# Minibinder variants against a Proteus RHS repeat protein

The target was an RHS repeat protein from Proteus.

Target sequence: MKWVCKRIKVHFTYDALGRITREQTGDDIVEFNYDELNNLSRLTLPQGDSLNWLYYGSGHATAINHLIDGRSQLITEFERDDLHREISRTQGALTQYRQYDKLGRTISTFSSRDKQHPLNGITLWRKWFYDPQDNLAPWKTPIEVG

Starting minibinder sequence: GPIKLNLAELLPAQYHEFKRLAREGANEEEVRRAFLAFARRYGFSDDSEEAFQVFLTLYQIIAR

The two are predicted to dock like this:
Amino acid sequence: MKWVCKRIKVHFTYDALGRITREQTGDDIVEFNYDELNNLSRLTLPQGDSLNWLYYGSGHATAINHLIDGRSQLITEFERDDLHREISRTQGALTQYRQYDKLGRTISTFSSRDKQHPLNGITLWRKWFYDPQDNLAPWKTPIEVG
Amino acid sequence: GPIKLNLAELLPAQYHEFKRLAREGANEEEVRRAFLAFARRYGFSDDSEEAFQVFLTLYQIIAR
């Protein structure tokens, strides 16, 4: 009995800016679309559904959606401060909140399923502590609480 | 300073990583290891379980 090994060729298409716009692997075609500011805005999958990224400004993501048969389902949503840093991320019923120090370093995260009173249902509370004399080495292992 | 995320530059690389994992038949533990490696390579500061759940959701959609 002979084993048959099928070869699968991958073809890439690029736009005039050198960005990948299409990848074909056998019969599977994936398309990449970009907005005017060079942000990836849509990934069209072989089944015909797509992932869509929403941005503001130069490329600060606010949402990722899954579009199937003309219906959009929110995968995740981001909230950002005036410096465009992520201060919350929501997937389904769960929101993670993030706080920063004045140097832009993460000092705390926590998650909650209670959007009206986030502090009533805190889970996965993590804190980062930084040495004042070592401003050039901001990373430390977080301490989980809750 | 802190490592910043650039979603526009990372997503094509993320897509190819997902297709590789799907071809190899990766289980959730293998996908989690890939998430942590991806976060380290591209400078994601957020390696939390919540960030992984977003990554896993995108993987499950793309890997179908």
């Amino acid at each position: 009995m002979k084993w048959v090994c099928k070869r699968i060729k991958v073809h890439f298409t690029y736009d005039a800016l050198g960005r990948i716009t299409r990848e074909q692997t056998g019969d599977d075609i994936v398309e990449f679309n970009y907005d005017e500011l060079n942000n990836l805005s849509r990934l069209t999958l072989p089944q015909g559904d797509s992932l869509n990224w929403l941005y503001y400004g130069s490329g600060h993501a606010t949402a990722i959606n899954h579009l199937i048969d003309g219906r959009s389902q929110l995968i995740t949503e981001f909230e950002r401060d005036d410096l465009h840093r992520e201060i919350s991320r929501t997937q389904g019923a769960l929101t993670q909140y993030r706080q920063y120090d004045k140097l832009g370093r993460t000092i705390s995260t926590f998650s909650s399923r209670d959007k009206q009173h986030p502090l009533n249902g805190i889970t996965l509370w993590r804190k980062w502590f930084y040495d004042p004399q070592d401003n050039l080495a901001p990373w430390k292992t977080p301490i989980e609480v809750g | 300073g802190p490592i910043k995320l650039n979603l526009a530059e990372l997503l094509p690389a993320q897509y190819h990583e997902f297709k590789r994992l799907a071809r190899e038949g990766a289980n959730e533990e293998e996908v989690r290891r890939a998430f942590l490696a991806f976060a380290r390579r591209y400078g994601f500061s957020d390696d939390s379980e919540e960030a992984f759940q977003v990554f896993l959701t995108l993987y499950q959609i793309i890997a179908r």

Every structure and binding outcome here came from a computed prediction of the interface, not from measurement.

(1) The binder mutation p.Asp46Lys was predicted to bind far worse than the starting design, which remained the baseline. From a binder loop, Asp46 had formed salt bridges with target Arg89 and Arg98, despite lying near target Glu86. The lysine variant could not be placed reliably on the target. Reversing the charge probably turned attraction to the arginines into repulsion.

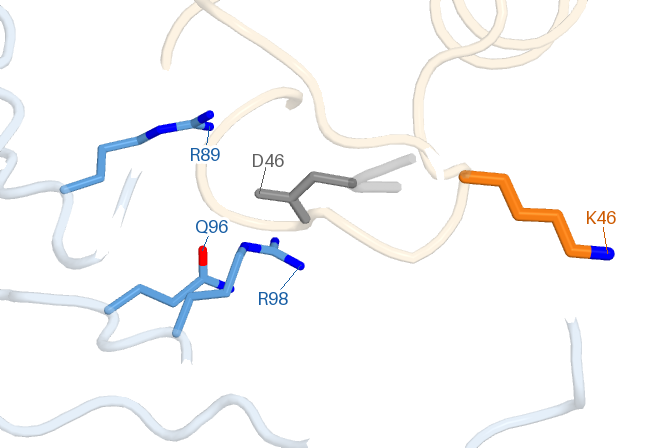
The p.Asp46Lys variant is overlaid on the baseline pose, with the old side chain gray, the new one orange and target Arg89, Gln96 and Arg98 blue. The close-ups each come from a single predicted structure, whose polar contacts are dashed; the discussion ignores those that don't recur across predictions.

(2) With p.Thr57Tyr, in the binder's third helix, predicted affinity decreased sharply. Thr57 had rested against target Ile75 and hydrogen-bonded to target Gln91. No dependable binding mode emerged for the variant, but a bulky ring carrying its hydroxyl much farther out would plausibly fail to reproduce that fit.

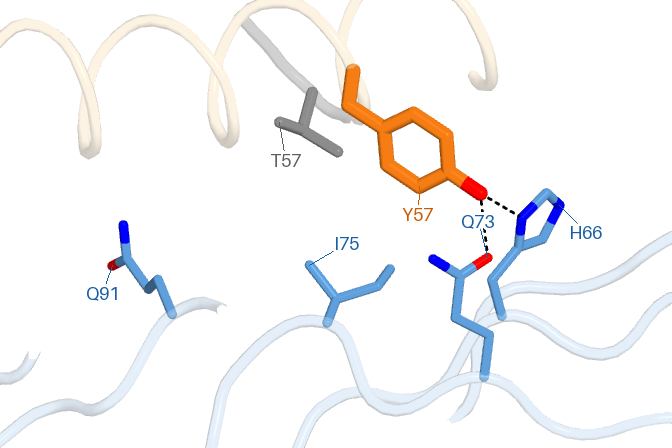
The site of p.Thr57Tyr is shown with target His66, Gln73, Ile75 and Gln91.

(3) In the first helix, p.His16Phe was favored by the calculation and became the baseline. Histidine had hydrogen-bonded to target Glu23, whereas phenylalanine lay against the nonpolar target residues Phe12 and Ile20. Binder Tyr15 took over the bond to Glu23 and also reached target Leu43. These gains apparently outweighed the loss of binder Thr57's contact with target Ile75 and of binder Arg64's backbone hydrogen bond to target Gln47.

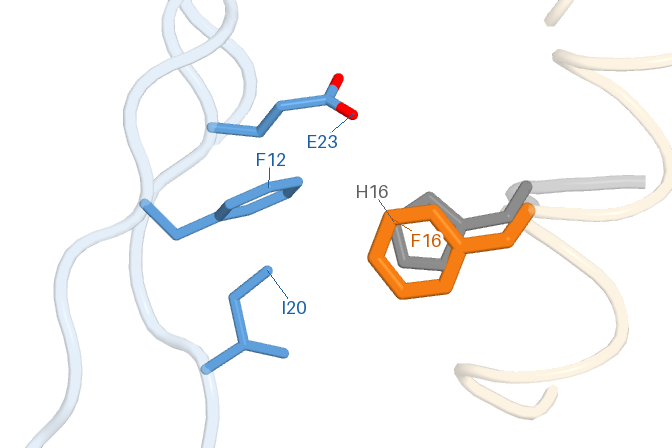
Target Phe12, Ile20 and Glu23 are drawn around p.His16Phe.

(4) At the same position, p.Phe16Ile was predicted to be strongly deleterious, and phenylalanine was kept. Isoleucine lost hold of target Phe12 and Ile20, although binder Asp47 and Gln53 gained polar contacts elsewhere. Hydrophobicity alone thus seemed insufficient: the patch may need a side chain with more reach than isoleucine and less polarity than histidine.

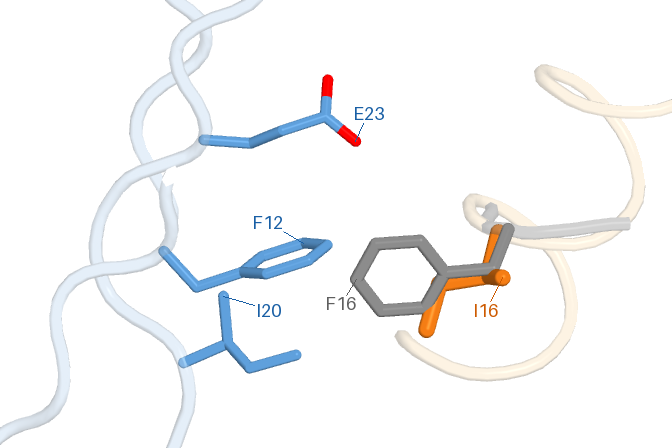
The mutation p.Phe16Ile appears beside target Phe12, Ile20 and Glu23.

(5) The third-helix mutation p.Ala51Arg was predicted to destabilize the complex greatly. Alanine had only grazed target Arg89, while the new arginine pressed against it, bringing like charges together. The backbone hydrogen bond between binder Val54 and target Gln91 also disappeared. Repulsion and crowding were the likely causes.

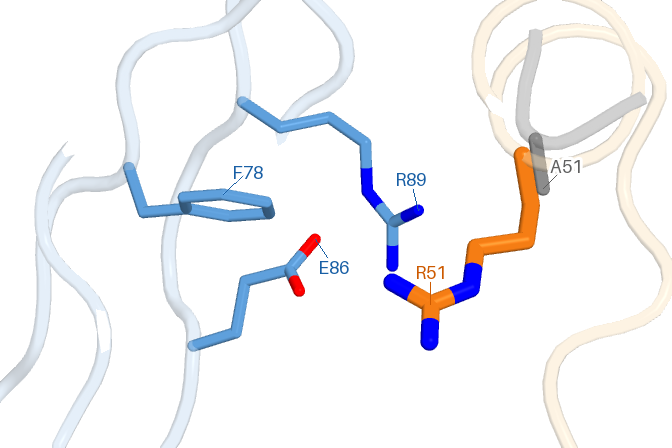
The site of p.Ala51Arg is shown with target Phe78, Glu86 and Arg89.

(6) A variant carrying p.Asn6Leu, in the loop before the first helix, was heavily disfavored by the calculation. Asn6 had made no lasting contact with the target, and the variant's placement was uncertain. The contacts did not explain this result.

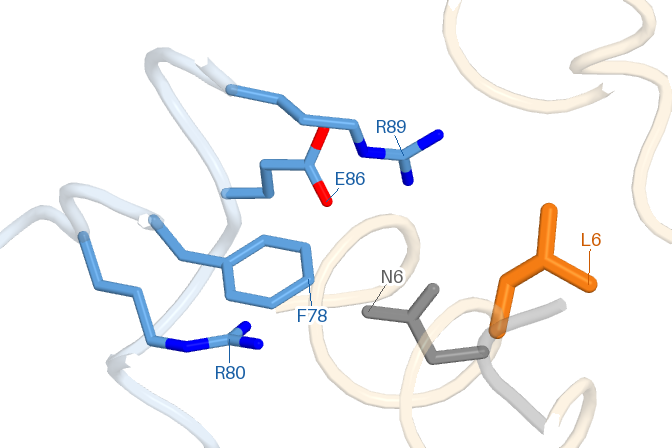
The p.Asn6Leu variant is overlaid on the baseline pose near target Phe78, Arg80, Glu86 and Arg89.

(7) Combining p.Tyr15Ser with p.Asp46Lys gave a variant predicted to bind far worse. Besides bonding to target Glu23, binder Tyr15 had laid its ring against target Val30, Phe32 and Leu43, a surface serine is probably too small to cover. The modelling found no convincing arrangement for the complex. Since p.Asp46Lys had already been strongly disfavored alone, the cost of losing the tyrosine could not be separated out.

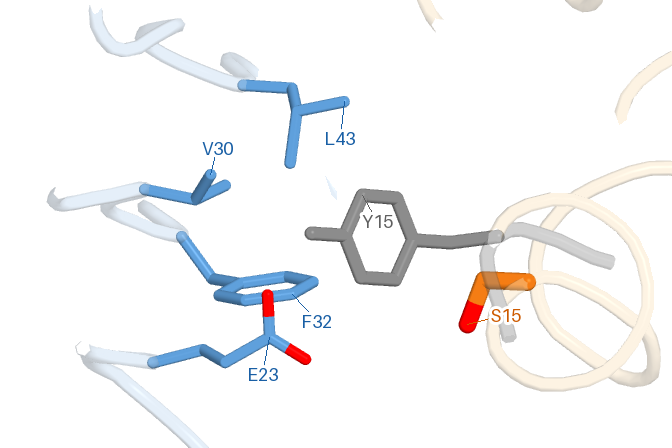
The mutation p.Tyr15Ser is overlaid on the baseline pose with target Glu23, Val30, Phe32 and Leu43.

(8) Predicted affinity decreased steeply with p.Thr57Met. Methionine touched target Ile75 but gave up threonine's hydrogen bond to target Gln91. The binder shifted, and its Val54 also lost the backbone bond to Gln91, while its Pro12 and Asp47 gained contacts with target Leu40 and Arg126, respectively. Together with the tyrosine variant, this suggested that position 57 suits a small polar side chain.

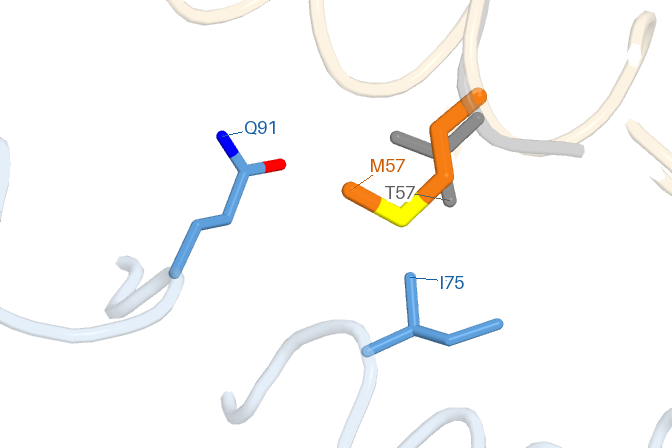
Target Ile75 and Gln91 are drawn beside p.Thr57Met.

(9) Together, p.Tyr15Thr and p.Glu50Leu were predicted to be highly deleterious. Glu50, in the binder's third helix, had lain against target Gln96 and hydrogen-bonded to target Ser111, a bond that a leucine side chain cannot make. Threonine at position 15 removed the aromatic ring. The variant had no trustworthy modelled position, and either loss, or both, could have been responsible.

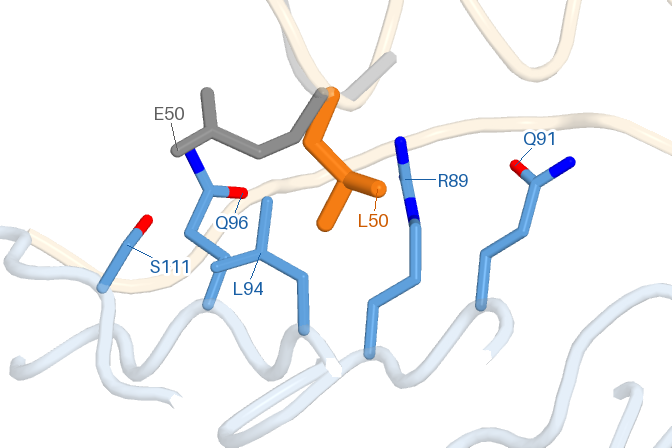
The mutation p.Glu50Leu is overlaid on the baseline pose with target Arg89, Gln91, Leu94, Gln96 and Ser111.

(10) The variant with p.Ala8Ser and p.Arg40Glu was predicted to bind better, and both mutations joined p.His16Phe in the baseline. In the first helix, Ala8 had lacked a steady partner, whereas serine met target Arg19 and Tyr34. Position 40, in the second helix, made no persistent target contact with either side chain. Serine's small polar group offered a plausible explanation, but no variant isolated it from the charge reversal.

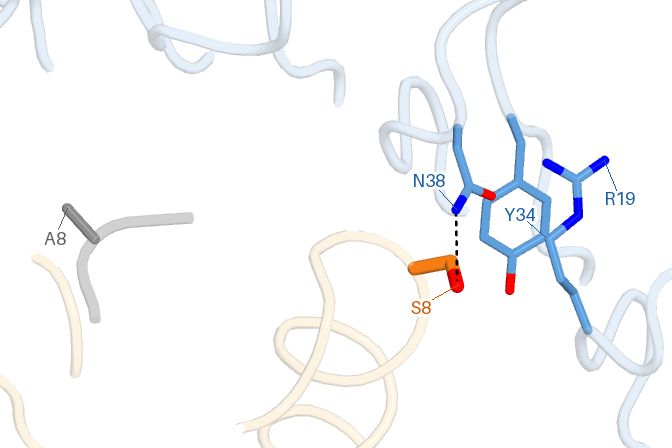
For p.Ala8Ser, the earlier binder is overlaid on the variant's pose beside target Arg19, Tyr34 and Asn38.

(11) The calculation strongly disfavored p.Ser8Gln. In place of serine's contacts with target Arg19 and Tyr34, glutamine leaned on target Asn38 and hydrogen-bonded to its backbone. The new bond evidently did not compensate, perhaps because the longer side chain fitted this spot poorly.

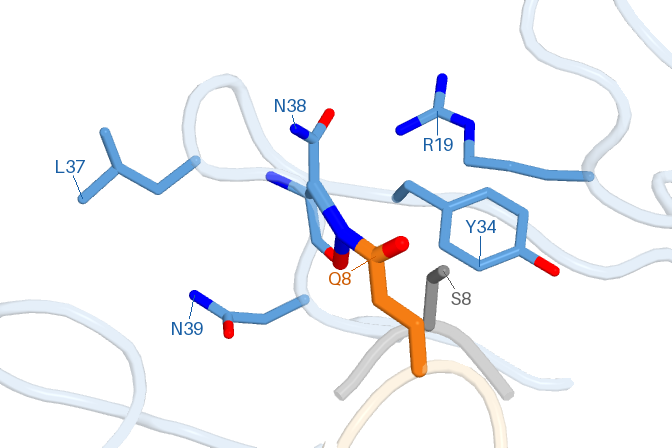
The site of p.Ser8Gln is shown with target Arg19, Tyr34, Leu37, Asn38 and Asn39.

(12) The pair p.Leu11Glu and p.Ile61Val was predicted to destabilize the complex severely. Leu11, in the binder's first helix, had nestled against target Leu40 and Trp53, and Ile61, in its third, against target Leu51 and His66. The variant's orientation remained unresolved. Placing a charge on a nonpolar patch was probably costly, and shortening isoleucine may have loosened the packing, but their separate effects were unknown.

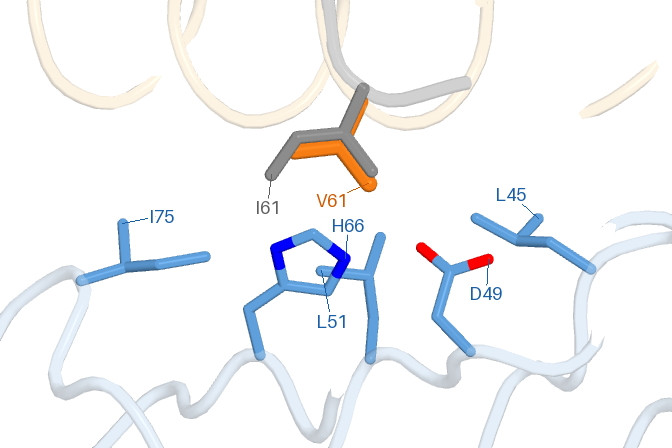
The mutation p.Ile61Val is overlaid on the baseline pose with target Leu45, Asp49, Leu51, His66 and Ile75.

(13) With p.Ser8Phe, the binder was predicted to bind worse, so serine stayed. The binder shifted, bringing the ring against target Ile64 and Phe78 rather than Arg19 and Tyr34, and binder Arg64 lost its packing against target Gln47. As with glutamine, a larger residue seemed unable to occupy serine's place.

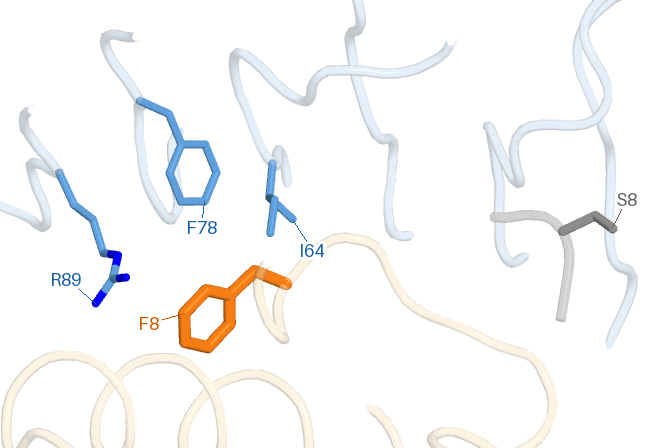
For p.Ser8Phe, the earlier binder is overlaid on the variant's pose beside target Ile64, Phe78 and Arg89.

(14) Predicted affinity increased with p.Pro12Val, in the first helix, and the mutation entered the baseline. Valine touched the same target residues as proline, Ile20 and Phe32. Binder Ser8 gained a hydrogen bond to the backbone of target Leu40, while binder Asp46 lost its close packing with target Arg98 but kept the salt bridge. Valine may have preserved the nonpolar fit while relaxing proline's constraint on the backbone.

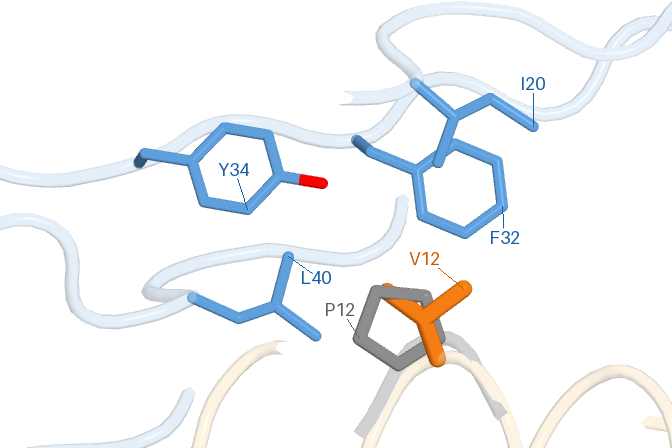
Target Ile20, Phe32, Tyr34 and Leu40 are drawn around p.Pro12Val.

(15) The first-helix mutations p.Lys19Leu and p.Arg23Phe were jointly disfavored by the calculation. Lys19 had only brushed target Glu23, and Arg23 had rested on target Trp3. The variant adopted a different pose, with Leu19 against target Leu51 and Phe23 among target Arg89, Thr90, Gln91, Leu94, Thr95 and Gln96. The added nonpolar surface may have encouraged a competing, less favorable arrangement.

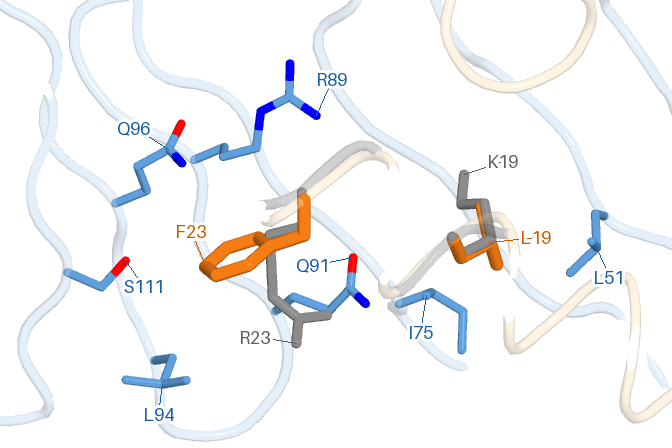
For p.Arg23Phe and p.Lys19Leu, the earlier binder is overlaid on the variant's pose with target Leu51, Ile75, Arg89, Gln91, Leu94, Gln96 and Ser111.

(16) The loop mutation p.Ser45Thr was predicted to be neutral and was not carried forward. Neither serine nor threonine engaged the target consistently, although neighboring binder Asp46 regained its packing against target Arg98. A conservative change outside the contact surface apparently mattered little.

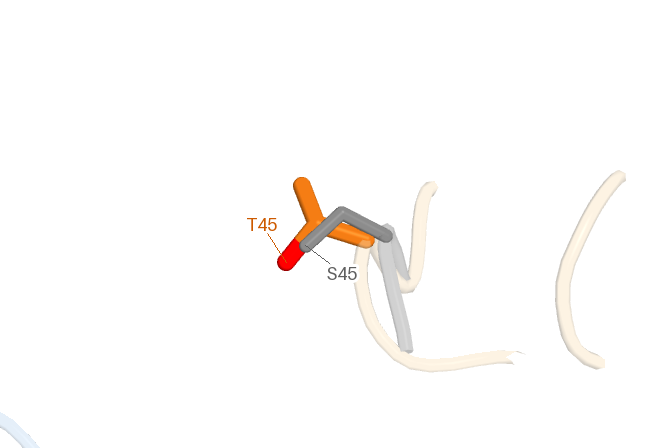
The mutation p.Ser45Thr is shown with no target residue near enough to be drawn.

The best design overall was variant 14, which carried p.Ala8Ser, p.Pro12Val, p.His16Phe and p.Arg40Glu and was predicted to bind far better than the start.

Final sequence: GPIKLNLSELLVAQYFEFKRLAREGANEEEVRRAFLAFAERYGFSDDSEEAFQVFLTLYQIIAR

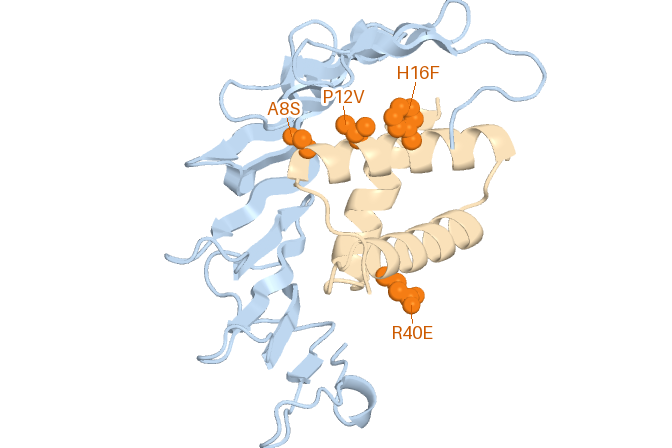
The final complex is shown with the target pale blue, the binder pale orange and the side chains that differ from the start as orange spheres.

Against this target, the predictions favored a largely nonpolar face on the binder's first helix. Leu11 covered target Leu40 and Trp53, Val12 met target Ile20 and Phe32, and Phe16 reached target Phe12 and Ile20. Binder Tyr15 combined ring packing with a hydrogen bond to target Glu23, and a small serine at position 8 bonded to the target backbone at Asn38 and Leu40. On the third helix, the aliphatic Leu58, Ile61 and Ile62 gathered around target Leu51, although none was tested alone.

The rest of the favored interface was mainly polar. The binder's acidic Asp46 faced target Arg89 and Arg98, and its Asp47 paired with target Arg126. Its compact Thr57 and the Val54 backbone held target Gln91, its Ser48 and Glu50 bonded to target Gln96, and its Arg64 paired with target Asp49.

The predictions argued against positive charge near target Arg89, large side chains at binder positions 8 and 57, isoleucine in place of the ring at 16 and, for unexplained reasons, leucine at 6. On the less direct evidence of paired mutations, they also favored keeping the ring at 15, leaving 11 uncharged and avoiding added nonpolar surface at 19 and 23.